Engineer: What is the target, and where does the binder sit?

Analyst: It is FliW, a flagellar assembly factor from Spirochaetota. The site spans loops, strands and a short helix, with hydrophobic patches bordered by charged residues. Every structure here is predicted and every binding outcome inferred from it, with nothing measured.

Engineer: The target sequence is: MNEKTNSFNSARFGKISYSEKQTVFFKDGLLGFENHRNFFVFIQGNDSVFYYLQSLDDPGLVFIISDPRLFVPDYALVVSNQDFEELAIENESDLEHWVIITVPEKLENMTANLQGPVIINKKNRQGKQVISLKDDYTTKYKIIRENQK

Our first working design, a 64-residue minibinder, is: MDEESIEILLEFFVELMKRLAKRKGKKSEVSLEKVNRVYEEFLEILESFSEYPDEKNIVLRFPE

In silico complex, binder last:
């Protein structure tokens, strides 16, 4: 069976084709953007390490996201049981997690929000931005000139 | 952007692309051509966005 695709006009990326498997519904939105609930995840070009979380509710709202394990190889997703239950996650294999990247004026100062990961249930495409229970994670982890440990 | 900053960013992309390839279980062949392409595409994306350098994440808004 062929997978259905949709088209969206992103203010920045122009016309983008996406499938239902790329969509994410955030019942509570994202921190600071609680009224934006419908998004899709896409990658621009081949071999990129950054993905984009495009709002379907606002063509001009896009977040840059990435896999935190690229910056912190032993990154641990430590979240409350309530957050797991709200997402209806039954198996860890259904879990997808990302961190939001902040790009300041000087690119070498890019940071990842390790404390506020974005969690997605791959089976039902529901997502939530949660607060990690791991107390040594920061919201502004510098990913360039990262620790050399 | 000065040359030192460019070099730092390119080395960063090389390292991340190698880690991504290893996590995917692929033969890790990260060519300089791919790195330059990924790097330049990322810069083009950032240059076309409005930046909000305060505590918020990048909020990319454009007038319709």

What does I8R+I58Y, in helices 1 and 3, do?

Analyst: Computed binding stays about level, so neither edit is kept. Binder R8 lies against target E146, while the bulkier Y58 leaves target V103 and only grazes F33, G60 and L61. The binder shifts, and its V59 and L60 also lose packing.

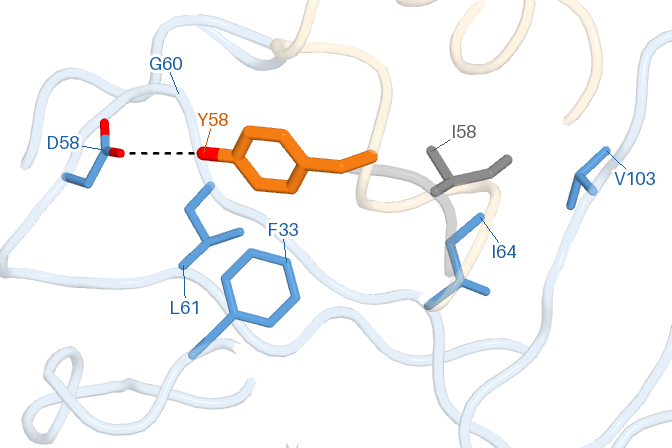
I58Y near target F33, L61 and V103, with the old side chain gray, the new one orange and target residues blue. In every panel, a dashed line is a polar contact in that particular model; the text goes by what most predictions agree on, which may be fewer bonds.

Engineer: And N57Q+L60M, both in helix 3?

Analyst: Predicted affinity hardly changes, and the working design stands. Binder position 57 gives up target F63 and I100 for a light touch on T102. M60 reaches target I64, replacing leucine's contact with V62 and backbone hydrogen bond to L61.

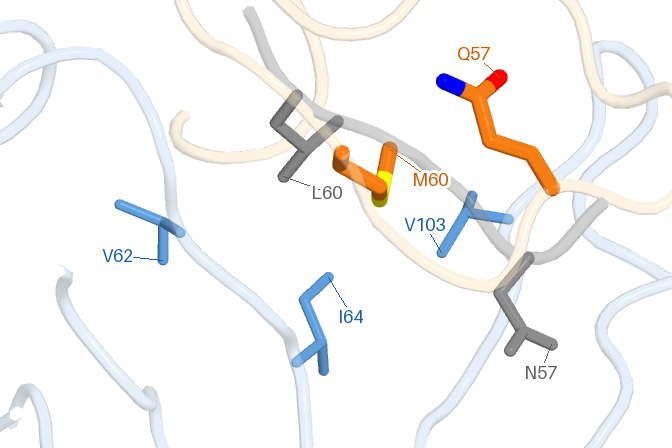
N57Q+L60M near target V62, I64 and V103, with the old binder laid onto the new pose.

Engineer: What about I8V+F42R+L43A+E51R, mostly in helix 2?

Analyst: It comes out behind in the prediction and is dropped. No reliable pose emerges. Binder F42 rests on target F50 and M110 in the working design, so a long, charged arginine may suit that spot poorly, though the edits cannot be separated.

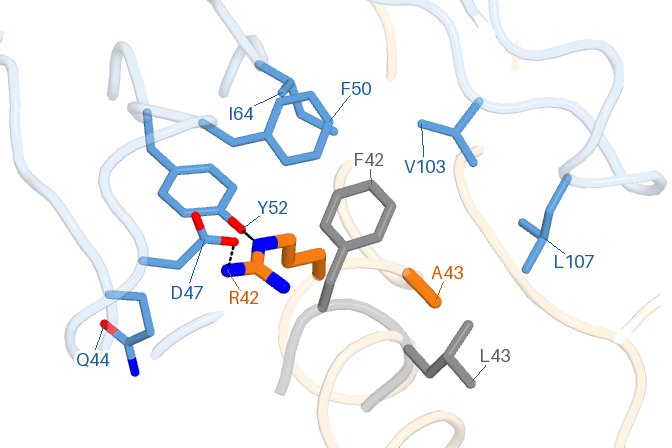
F42R+L43A near target F50, Y52 and L107.

Engineer: How does L16A in helix 1 fare?

Analyst: Computed binding goes up, making this the working design. Leucine touches target V49, L70 and F71, whereas alanine keeps only V49. The binder resettles, losing some contacts while its F12 gains target V49 and its I8 gains I144 and E146. A smaller side chain plausibly lets the helix seat better.

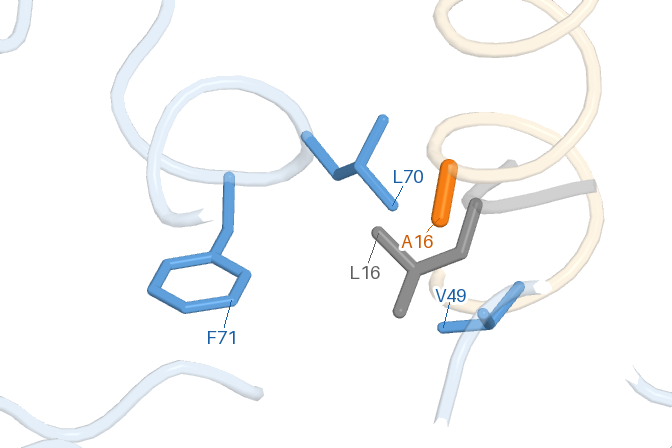
L16A beside target V49, L70 and F71.

Engineer: What follows from V38N+F62E, in helices 2 and 3?

Analyst: The prediction is roughly a tie, so both are left out. Binder N38 hydrogen-bonds to target S48 and the backbone of D47 and V49, and E62 forms a salt bridge with target K140. These polar contacts may only repay the cost of displacing water.

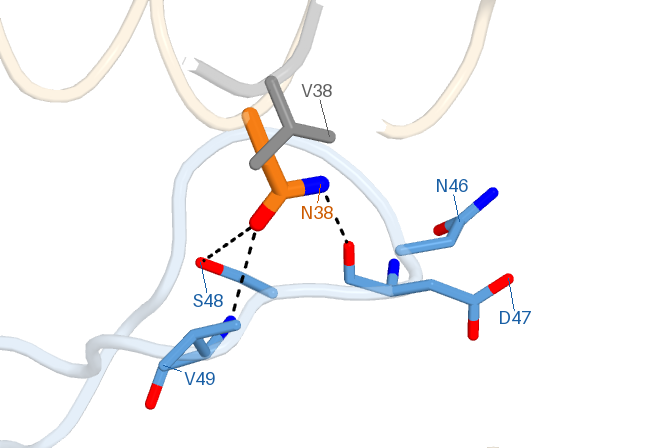
V38N beside target D47, S48 and V49.

Engineer: And the charge reversal R19E in helix 1?

Analyst: Computed binding holds steady, and R19 stays. Glutamate still lies on target L70 but lacks arginine's hydrogen bond to that backbone and its contact with P73. Binder R23 picks up a bond to the P73 backbone, perhaps compensating.

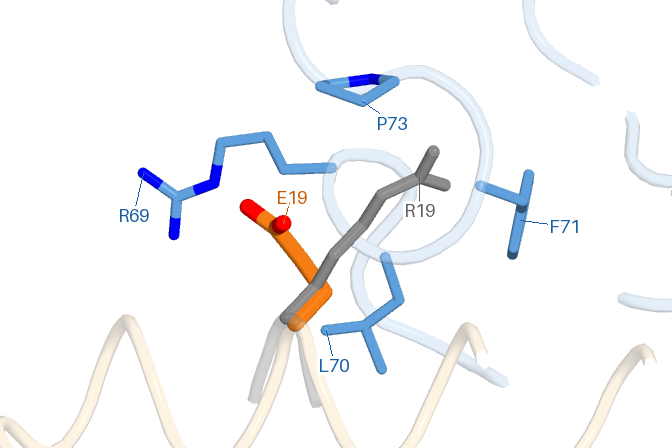
R19E near target L70 and P73.

Engineer: What about L9G+I45M+I58V, one edit per helix?

Analyst: Predicted affinity decreases, and the set is discarded. Glycine nearly abolishes binder L9's packing against target L107 and I144, and may loosen the helix. M45 keeps target F13 and Y52 but loses Q44, while V58 loses target R12. Any of these could contribute.

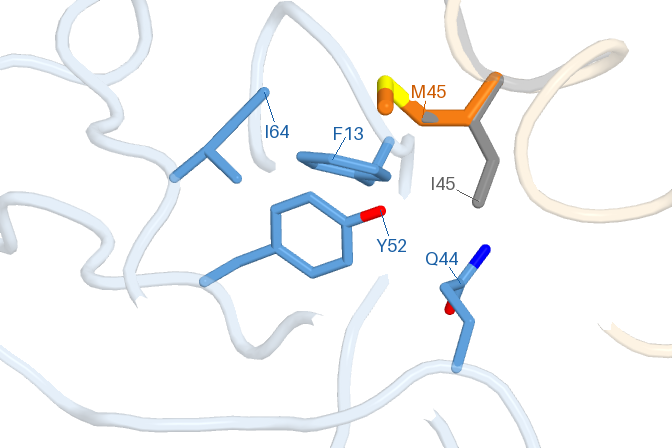
I45M among target F13, Q44 and Y52.

Engineer: How about F12A+F13I+L46F+V59L, again across all three helices?

Analyst: It is far inferior by the score, with no dependable pose, and is not kept. In the working design, binder F12 sits among target V49, F50, F71, I143 and I144, and binder F13 shares V49 and F50. Removing both rings probably empties that patch, although enlarging L46 beside target V103 and L107, or V59 beside F33, could also matter.

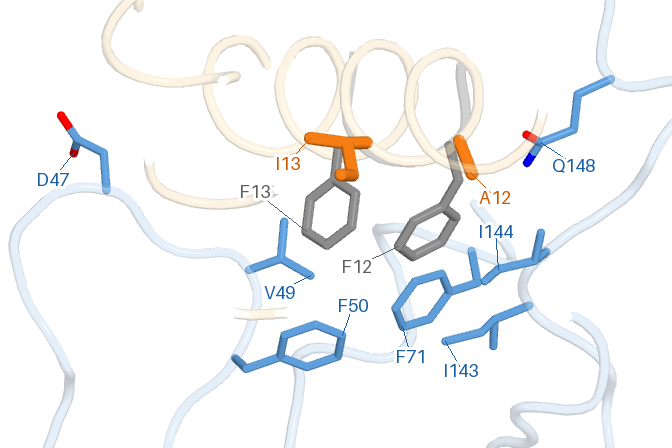
F12A+F13I near target V49, F50, F71 and I144.

Engineer: And F12I+V38N+Y52E+F62Y, which includes the loop after helix 2?

Analyst: Computed binding goes down sharply, so the working design stays. The new placement is uncertain. Isoleucine is hydrophobic but may not fill the space of binder F12's ring. Y52E also removes a ring that lies on target A11 and R12, so the cause is not isolated.

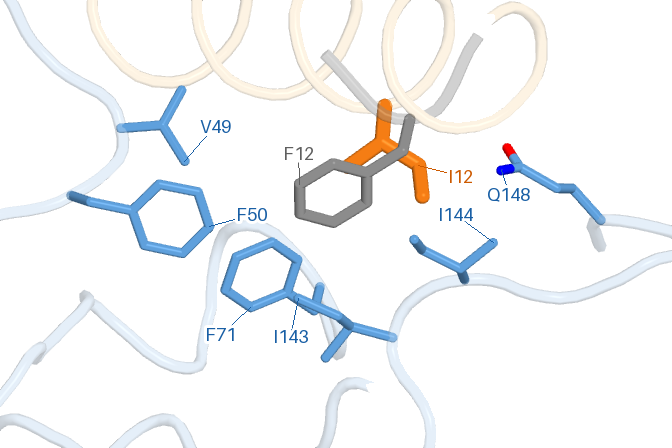
F12I among target V49, F50, F71, I143 and I144.

Engineer: What does Y52Q+N57R, in that loop and helix 3, give?

Analyst: It comes out about even in the prediction and is not adopted. Binder Q52 lets go of target A11 and R12, and position 57 has no lasting contact before or after. The binder's tyrosine therefore looks dispensable here.

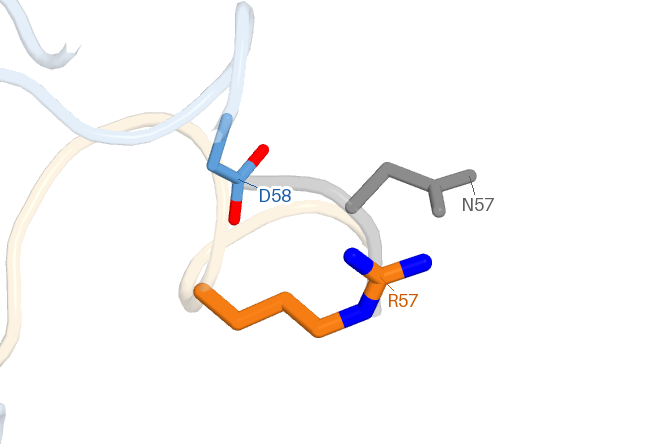
N57R near target D58, with the old binder laid onto the new pose.

Engineer: How does L20K+S48D+S50A+E64Q do, spanning helices 1 and 2 and the tail?

Analyst: Predicted affinity increases, and all four enter the working design. Binder K20 keeps leucine's contact with target L70 while hydrogen-bonding to Y51 and the backbone of N46 and S48. Lysine's greasy stem and charged tip seem suited to this border. D48 makes a backbone hydrogen bond with target R12, which A50 brushes. Q64 loses the salt bridge to target K140, while binder R37 gains one to D47. No single edit can take the credit.

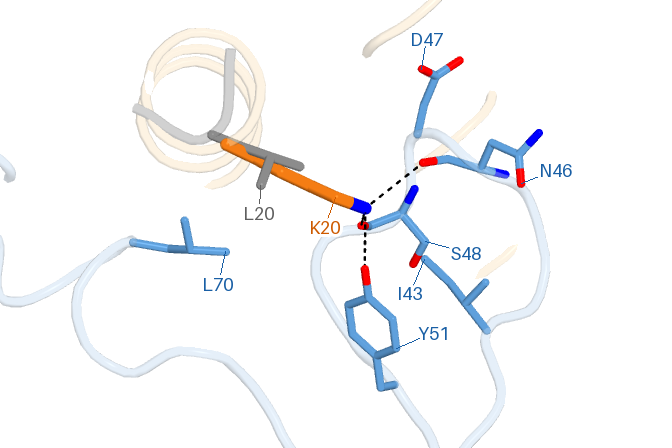
L20K near target N46, S48, Y51 and L70.

Engineer: And S5E, early in helix 1?

Analyst: It is about equal by the score, so S5 remains. Glutamate makes fuller contact with target E108, but two acids offer each other little attraction. Binder N57 also loses a backbone hydrogen bond to target G60.

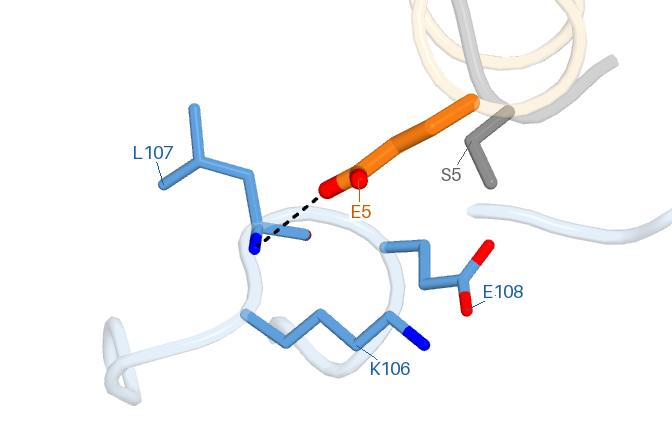
S5E beside target K106, L107 and E108.

Engineer: What happens with I8L+F42Q+P63Y, one in each helix?

Analyst: It comes out ahead in the prediction and becomes the working design. Binder Q42 trades packing against target F50 and M110 for hydrogen bonds to S48 and Y52, suggesting that a neutral amide suits those hydroxyls. L8 keeps target E146 but loses I144, and Y63 meets target G32. The pose also shifts, pairing binder K20 with target D47, so the gain belongs to the set.

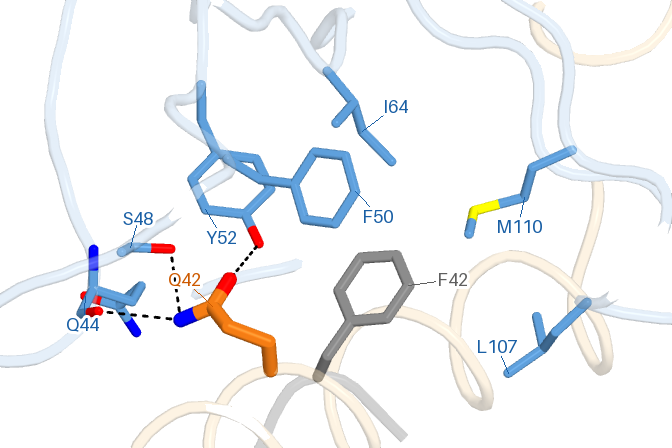
F42Q among target S48, F50, Y52 and M110.

Engineer: What about E41L in helix 2?

Analyst: Predicted affinity decreases steeply, and E41 is retained. The glutamate only skims target G45, and the leucine design has no trustworthy pose. The contacts do not explain this loss.

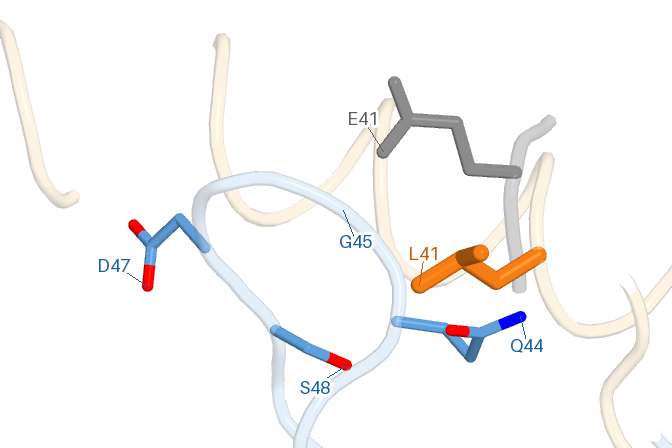
E41L near target Q44, G45 and D47, with the variant laid onto the earlier design's pose.

Engineer: And L9K+A50G+K56E, spread over the three helices?

Analyst: It comes out far behind in the prediction, without a settled pose, and is rejected. L9K puts charge where binder leucine meets target L107, E108 and I144. A50G removes a methyl group from beside target E105, and K56E turns a salt bridge with target D58 into possible repulsion. Each is a plausible cost.

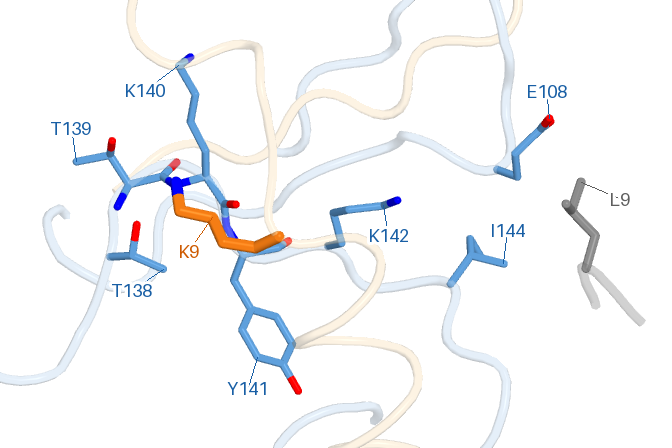
L9K near target E108 and I144, with the variant laid onto the earlier design's pose.

Engineer: How does K56A+N57Q in helix 3 fare?

Analyst: It is superior by the score, and both edits are kept. Binder A56 gives up target L61 and the D58 salt bridge to rest on F63. Position 57, previously unengaged, now hydrogen-bonds to the backbone of target I101 and V103 and lies against T102. Binder D54 also gains a bond to the target's V62 backbone. N57Q brings no gain in the earlier design with L60M, so any benefit may depend on its surroundings.

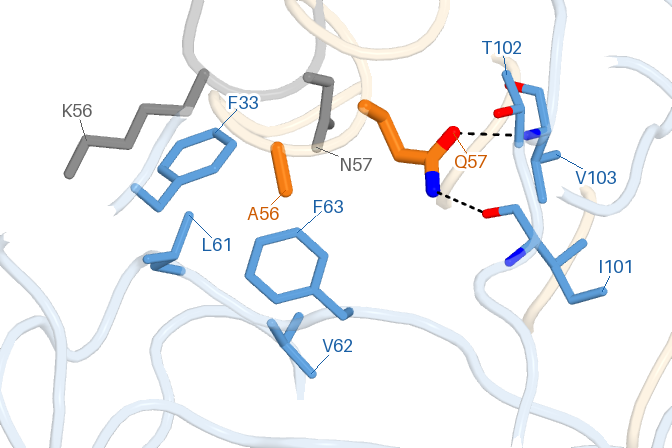
K56A+N57Q near target F63, I101, T102 and V103, with the old binder laid onto the new pose.

Engineer: Which design is best overall?

Analyst: This last one, far ahead of the start in the prediction. It carries I8L+L16A+L20K+F42Q+S48D+S50A+K56A+N57Q+P63Y+E64Q, and its sequence is: MDEESIELLLEFFVEAMKRKAKRKGKKSEVSLEKVNRVYEEQLEILEDFAEYPDEAQIVLRFYQ

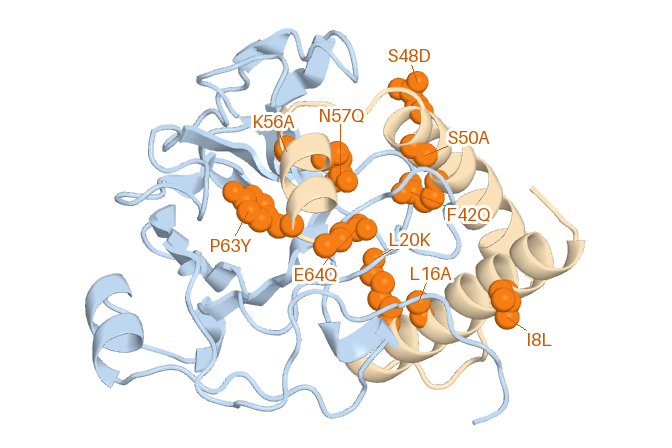
The whole final complex, with the target pale blue, the binder pale orange and side chains differing from the start as orange spheres.

Engineer: So what does this target want from a binder?

Analyst: The predictions favor a hydrophobic face on helix 1: aromatic F12 and F13 on the patch around target V49 and F50, leucine at 9 against target L107 and I144, and a small residue at 16. In helix 2, binder I45, L46 and F49 cover further hydrophobic surface, including target F13, Y52 and L107.

Around that core, they favor polar side chains that reach a partner: binder K20 to target D47 and S48, Q42 to target S48 and Y52, and Q57, beside a small A56, to the target backbone at I101 and V103. These come from grouped edits, so only the gain from L16A is isolated.

They disfavor leucine at binder position 41 and, less certainly, shrinking F12, glycine or lysine at 9, and arginine at 42. Extra hydrogen bonds or salt bridges alone do not ensure that computed binding goes up.